# Designing a minibinder against acyloxyacyl hydrolase

A sheet of β-strands poses a chemical problem: a binder must cover exposed hydrocarbon and aromatic side chains while accommodating the polar and charged groups around them. Here the sheet belongs to acyloxyacyl hydrolase from Alphaproteobacteria, possibly one domain of it, and the binder is a helical protein of 84 residues. All structures and outcomes below come from a computational model and, however plausible, remain unverified by experiment.

Target sequence: MKKLFFTILILISYGFSAQSNEENMWSFSLGQFDVNDTVDSSELRFEYLYGNNFLKNNYDLKPFLGAMRNGDNGKYIYSGLRKDIGISEKWFFTPSFALGYYDRGDSKDLGYNLEFRSQIEFSYKLKSSRIGFNLNHISNASIGDTNPGTESATISLIRPF

Starting binder: LFSPFLSSSSPRRRLFKSFLETIVEDLEEEEEYIAELRREAAAGGGSEEARARASREVDPDDEETLRELRRLFAAALAEYEAAQ

Computed backbone of the complex, before any changes:
């Protein structure tokens, strides 16, 4: 049993290495949190963008993991799926959906800690990076007693590694 | 979009400046890469591979887009510096 468990862990580790043909990327983003209501709230993000379709879905949806902090110490940690669609040789359109945990800090009360993010991104490809332009919506989908929601606009620096 | 960073604390302003500078640098690197491809393709003894690479990767519409993006982010950086 334990030998088989360690063998499986080793094979999983090699399996991740063997899938390096599709580039993993990181993303750093800056912008404005709650753009429709609070114009002075900053937003920072870090995202880890997996480059392979290890879920083997027919829609080429790729997973990502991210974290956000805003100017009022609101925090949001999330994971989701993105579809990276080439609309030209240089431009990409990337819709995504995520689910995560929101801790408001001194920021906007979103009515529940479980929050869903819907995002669109347009990005321009450079030799070493992409520059992304993002709009997103976060809401609890009326699971909470209230569902105010919020919108953010950000710009991303996206790099393979 | 970036107004929260112009009035924010010094660490956030420095992060914003570094972010814009990095974007401008990446745009400038792309412009130089394209310029190098053109020089290699135009050289008298240029290889067939160099000419093929330039044909695939150099597009006048993309060059105009690249210049517009660089002007946009350089203008944003200049606006930041003027507000300090």
């Amino acid at each position: 049993m334990k030998k088989l468990f360690f063998t499986i862990l080793i094979l999983i580790s090699y399996g991740f290495s063997a899938q390096s043909n599709e580039e993993n990327m990181w993303s750093f983003s800056l912008g404005q949190f709650d753009v429709n209501d609070t114009v002075d709230s900053s937003e920072l993000r870090f995202e880890y963008l997996y480059g392979n379709n290890f879920l083997k879905n027919n829609y080429d949806l790729k997973p990502f993991l991210g974290a956000m902090r805003n100017g009022d110490n609101g925090k949001y940690i999330y994971s989701g799926l993105r579809k990276d669609i080439g609309i030209s040789e240089k431009w990409f359109f990337t819709p995504s959906f995520a689910l995560g945990y929101y801790d408001r800090g001194d920021s906007k009360d979103l009515g529940y800690n479980l929050e869903f993010r819907s995002q669109i991104e347009f990005s321009y490809k450079l030799k070493s990076s992409r520059i992304g332009f993002n709009l997103n919506h976060i809401s609890n989908a009326s699971i909470g007693d209230t569902n105010p929601g919020t919108e953010s606009a950000t710009i991303s620096l996206i790099r393979p590694f | 979009l970036f107004s929260p960073f112009l009035s924010s604390s010094s660490p956030r302003r420095r992060l914003f400046k570094s972010f814009l500078e990095t974007i401008v640098e990446d745009l400038e690197e792309e412009e130089e890469y394209i310029a190098e491809l053109r020089r290699e393709a135009a050289a008298g003894g240029g290889s067939e591979e160099a000419r093929a690479r330039a044909s695939r990767e150099v597009d006048p519409d993309d060059e105009e887009t690249l210049r517009e993006l660089r002007r946009l982010f350089a203008a944003a950086l200049a606006e930041y510096e003027a507000a300090q």

Each candidate is made from the current lead, initially the starting binder, and compared with it. Edits are always in the binder, and target residues are identified as such.

## Helix 2 and its neighbors on the sheet

The first candidate carries L15→M, F19→Y and E29→L, and is predicted to bind more weakly. F19 rests on target F28, L30, I155 and S156. Tyrosine keeps part of that packing and adds hydrogen bonds to the target backbone, which may not repay burying a hydroxyl among nonpolar side chains. M15 extends the leucine's contacts to target L30, while F16 loses that residue. L29 has no steady partner. The starting binder stays.

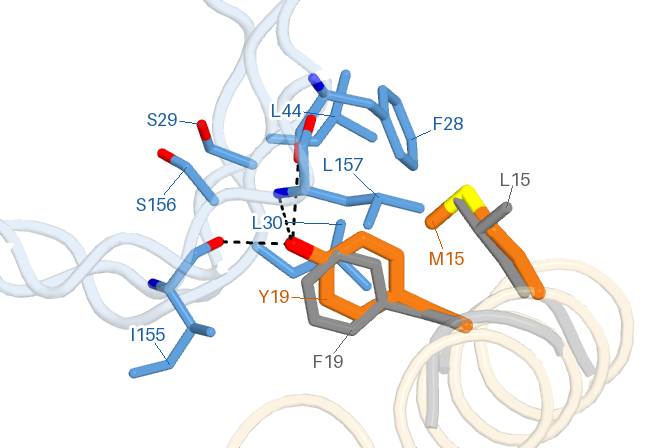
F19→Y and L15→M near target F28, L30, L44 and I155, with old side chains gray, new ones orange and target residues blue. In every panel, a dashed line is a polar contact in that particular model; the description keeps to bonds found in a majority of the models.

With F2→L, T65→I and F73→Q, predicted affinity decreases sharply. In helix 4, F73 covers target I131, F133 and I155, whereas the polar glutamine makes no lasting contact, a plausible source of the loss. L2 shifts from target I155 to L30. I65 keeps the threonine's partners, target W91 and Y124, although L69 loses the latter.

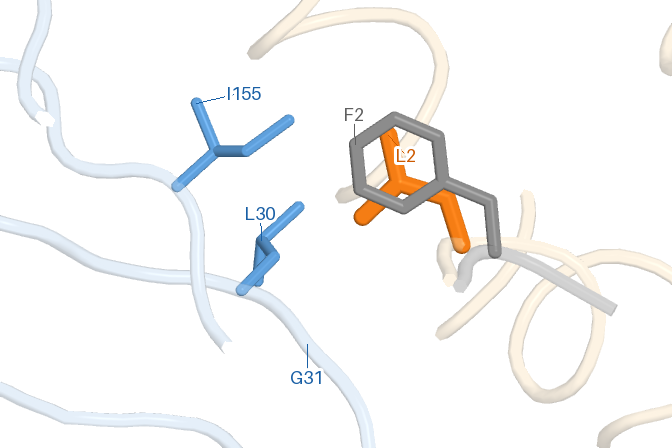
F2→L beside target L30, G31 and I155.

Combining P4→R, F5→A and L15→I is computed to be unfavorable. In helix 1, R4 forms a salt bridge with target D40 but gives up the proline's packing on target S41 and S42. Alanine preserves none of the ring's contacts with target L30, G31, S42 and L44, and I15 trades target L44 for L30. L1 also loses some packing. The new charge pair apparently cannot replace so much covered surface.

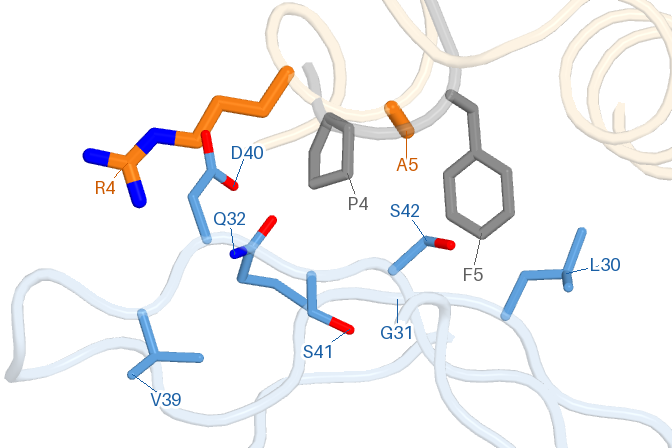
P4→R and F5→A with target L30, G31, D40, S41 and S42.

F19→A together with E30→L is predicted to be severely damaging, and the model cannot place this binder reliably. The edits remove a ring from the middle of the sheet and the carboxylate that pairs with target K90. Either could matter, and there are no dependable new contacts to interpret.

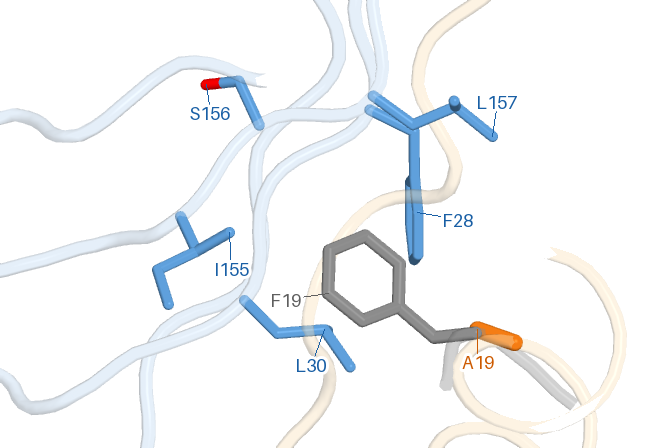
F19→A laid onto the earlier design's pose, near target F28, L30 and I155.

## The polar margins and the N-terminus

A candidate with P4→A and D26→A is predicted to bind more weakly. A4 still meets target D40 and S42 but no longer S41. D26 has a hydrogen bond to target S129 and a salt bridge to target R159, and a methyl group can supply neither. Losing those polar partners is a likely cost, though the proline edit may contribute.

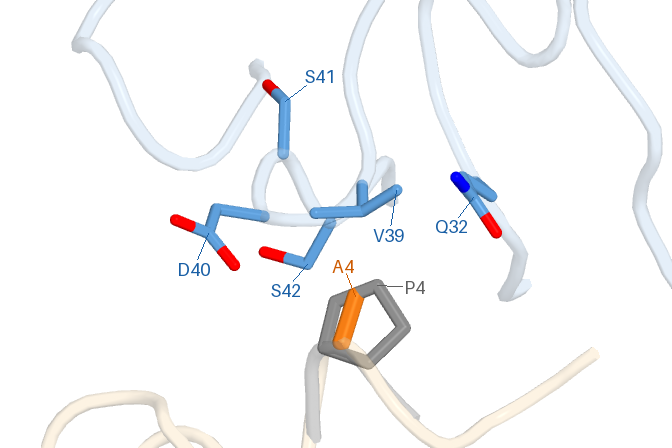
P4→A next to target D40, S41 and S42.

Predicted affinity decreases steeply with D26→Y, R56→I and F73→M. Y26 lies against target L126, S129 and L157 and hydrogen-bonds to target R159, but offers it no opposite charge, and T22 loses target L157. M73 only grazes target I155, leaving most of the ring's patch uncovered. I56 brushes target E89. A new salt bridge from E57 to target K90 evidently does not compensate.

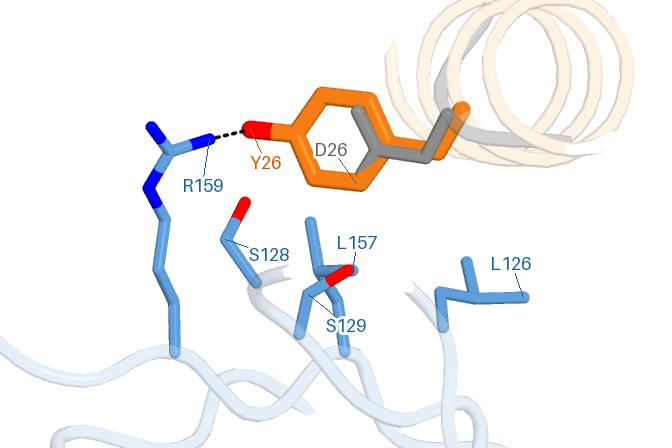
D26→Y among target L126, S129, L157 and R159.

The pair S3→T and R12→T is predicted to be tolerated, with no clear gain. S3 has only glancing contacts to lose. R12 hydrogen-bonds to target S42 but also sits near the like charge of target R69. T12 does neither, so the two effects may cancel, or both may be small.

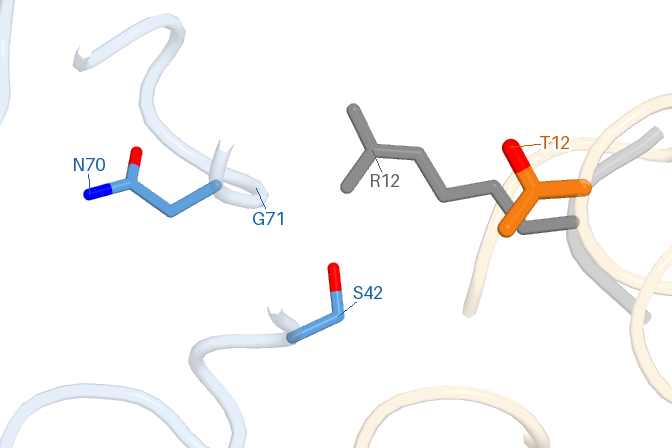
R12→T near target S42, N70 and G71.

L1→K with L27→I leaves predicted affinity essentially unchanged. L1 packs against target G31, Q32, A153 and I155, while lysine merely skims Q32. I27 keeps target I131 but loses L126, and R12 and F16 each drop a contact. The contacts do not explain why these losses cost so little, and the lead is unchanged.

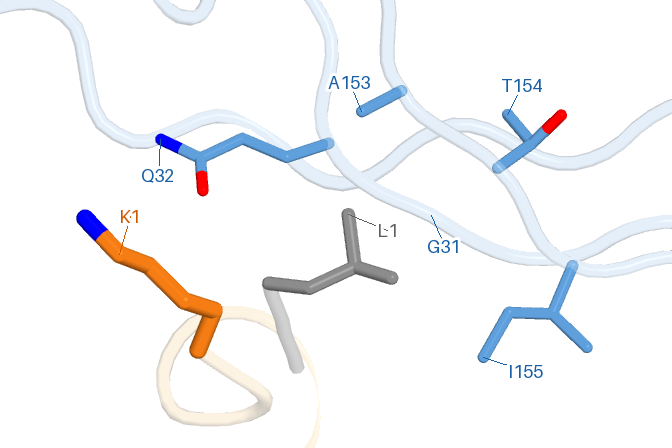
L1→K with target G31, Q32, A153 and I155.

## The target's K127 loop and the adjoining strands

With E28→D and E30→T, the binder is predicted to bind more tightly, and this candidate becomes the current lead. T30 retains the glutamate's packing on target L126 and its hydrogen bond to the backbone of target K127. The salt bridge to target K90 passes to E57 in helix 3. A shorter side chain may suit the loop while another acid serves the lysine. Position 28 has no steady target contact in either form, but an indirect contribution cannot be excluded.

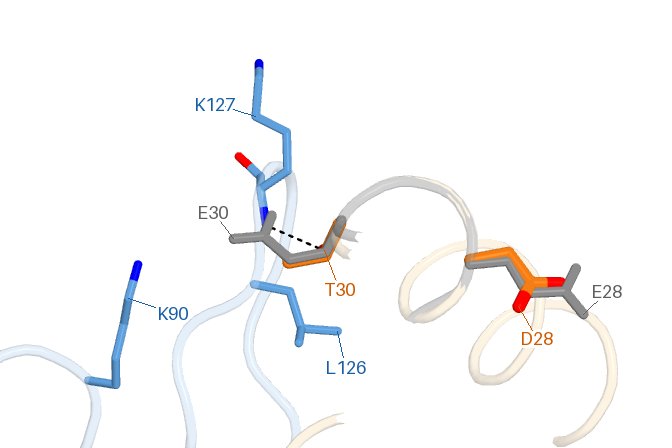
E30→T and E28→D, with target K90, L126 and K127.

F5→L, D26→G and E29→H are computed to be strongly unfavorable, and the binder adopts a different pose. L5 holds none of the ring's contacts. G26 abandons target S129 and R159, and glycine may also loosen the helix. In the current lead, E29 leans on target K127 and hydrogen-bonds to target S128, whereas H29 only grazes target L30. With the whole binder moved, no single edit can be blamed.

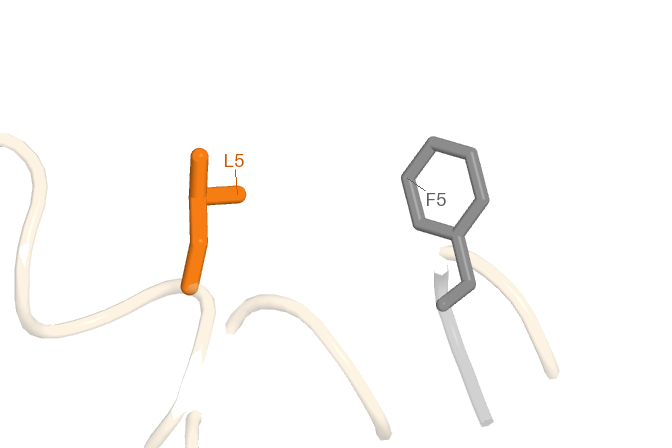
F5→L, with the old binder laid onto the new pose and no target residue close enough to be drawn.

Pairing L1→E with F73→W is predicted to be highly damaging. E1 retains only a faint touch on target Q32, and F16 loses target L30. W73 reaches the same three residues as phenylalanine. Since lysine sheds the same position 1 contacts at little cost, the trouble may be the negative charge or the indole's bulk, which the contacts cannot distinguish.

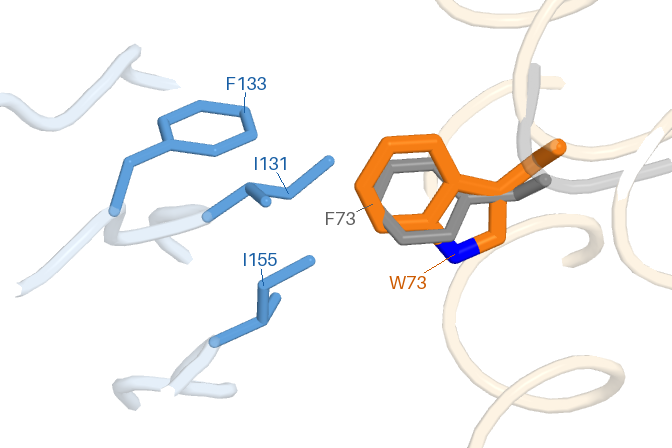
F73→W against target I131, F133 and I155.

## The patches around target F28 and G31

L15→A plus G44→S makes no appreciable difference to predicted affinity. Alanine gives up most of the leucine's packing on target F28 and L44, but F2 gains target L30 and F19 gains target L157. Those neighbors may make up for the smaller side chain. Binder position 44 stays clear of the target, and neither edit is kept.

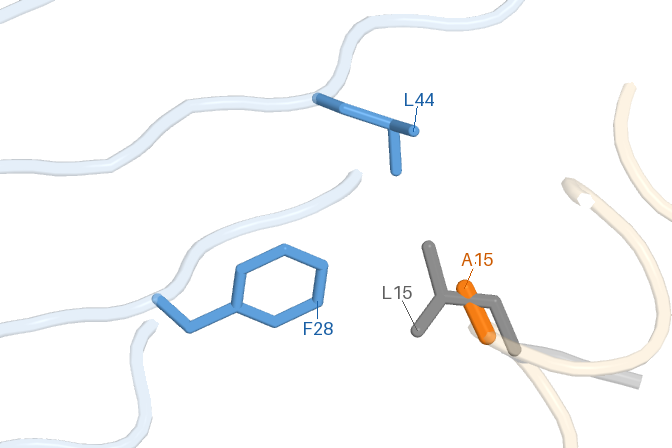
L15→A beside target F28 and L44.

The combination of L1→F, S7→T and D62→N is computed to be neutral, so the current lead stands. F1 covers much the same patch as leucine, exchanging target Q32 for T154. T7 loses only a slight touch on target D40. N62 preserves the aspartate's packing on target K90 and its backbone hydrogen bond with target Y124, suggesting that the charge is dispensable.

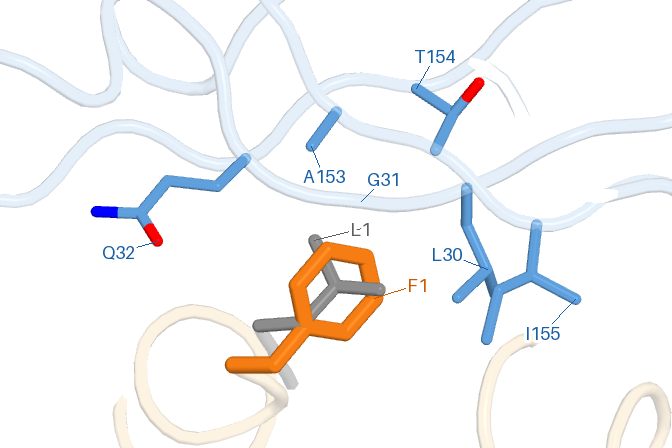
L1→F over target G31, A153, T154 and I155.

Predicted affinity decreases with L1→Y, P4→H and F19→M. Y1 only brushes target Q32, and H4 keeps target D40 and S42 while losing Q32 and S41. M19 meets all the phenylalanine's partners, though a flexible chain may fill the space less well than a flat ring. F5 and L15 both lose target L44, so the cost may be spread widely.

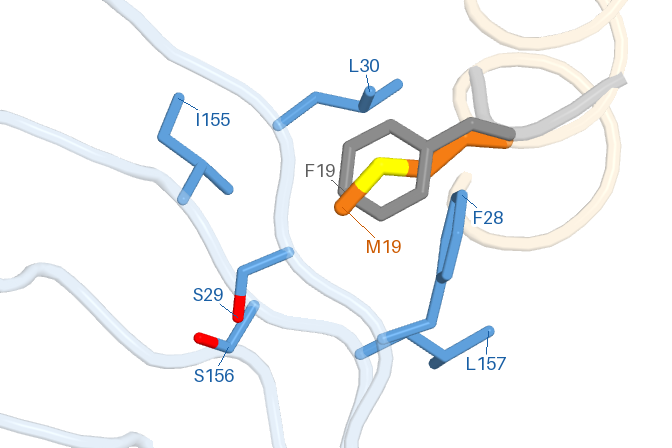
F19→M with target F28, L30, I155 and S156.

A binder carrying L15→W and E29→W is predicted to bind much more weakly. W15 still contacts target F28 and L44, but its bulk may be awkward where alanine suffices. W29 forfeits the glutamate's hold on target K127 and S128, and the salt bridge between E57 and target K90 disappears too.

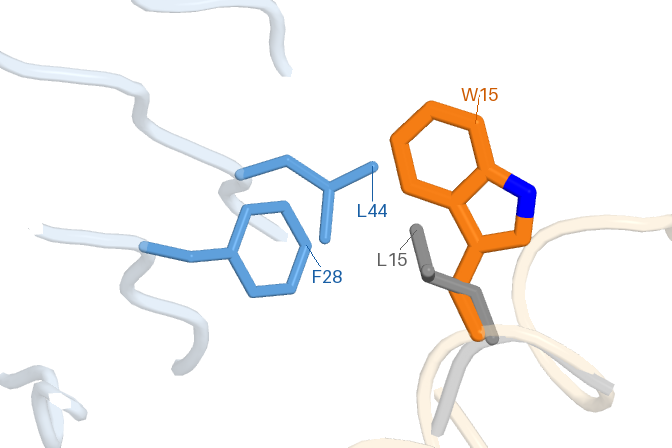
L15→W next to target F28 and L44.

## Helix 4 and the binder's loops

Together, L1→M, D62→N and L66→V are predicted to be advantageous, and all three pass into the current lead. M1 lies across target G31, A153, T154 and I155. N62 stays against target K90 and hydrogen-bonds to target Y124, now without the backbone involvement seen before. V66 eases away from that tyrosine, and R56 gains packing on target E89. The earlier neutral candidate has both N62 and the same position 1 contacts, so methionine's fit or the room left by valine may matter, but neither is isolated.

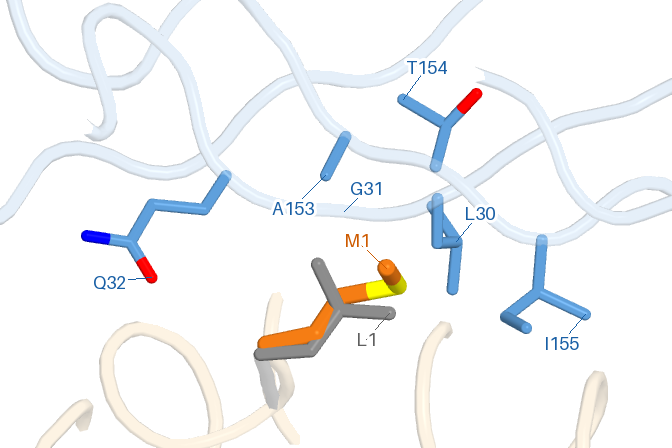
L1→M across target G31, A153, T154 and I155.

With S10→P and A76→S, predicted affinity is about the same. Neither the loop position 10 nor position 76 in helix 4 has a steady target contact before or after, which is consistent with the lack of change. The edits are not carried forward.

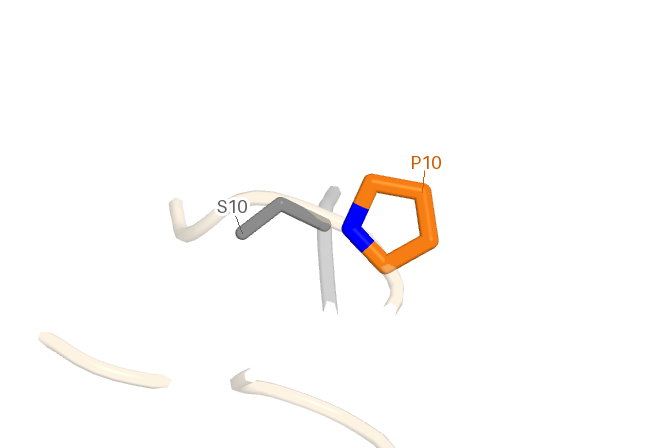
S10→P, with the old binder laid onto the new pose and no target residue near enough to be drawn.

## What the target wants from a binder

The best design carries L1→M, E28→D, E30→T, D62→N and L66→V. Its interface is modelled with confidence, and it is predicted to bind far more tightly than the starting binder.

Final binder: MFSPFLSSSSPRRRLFKSFLETIVEDLDETEEYIAELRREAAAGGGSEEARARASREVDPDNEETVRELRRLFAAALAEYEAAQ

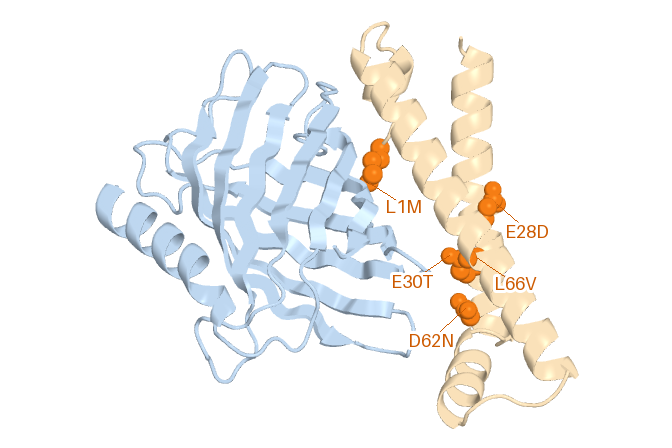
The whole final complex, with the target pale blue, the binder pale orange and side chains that differ from the start as orange spheres.

Every candidate combines edits, so preferences at single positions are inferences. The predictions favor phenylalanine at binder positions 5, 19 and 73, covering the nonpolar strand surface around target F28, L30, I131 and I155. Every candidate that replaces one of these rings fares worse, even with another aromatic. Compact P4 appears to suit target D40 to S42.

At the margin, the predictions favor D26 facing target S129 and R159, and E29 and a short polar T30 along the loop at target K127. They also favor E57 paired with target K90, and a hydrogen-bonding residue at 62 beside target Y124. Positions 1, 12 and 15 allow more variation, with methionine at 1 in the best design and alanine tolerated at 15.

The modelled results argue against shrinking or adding polarity to the three rings, removing the acids at 26 and 29, and introducing tryptophan at 15, 29 or 73.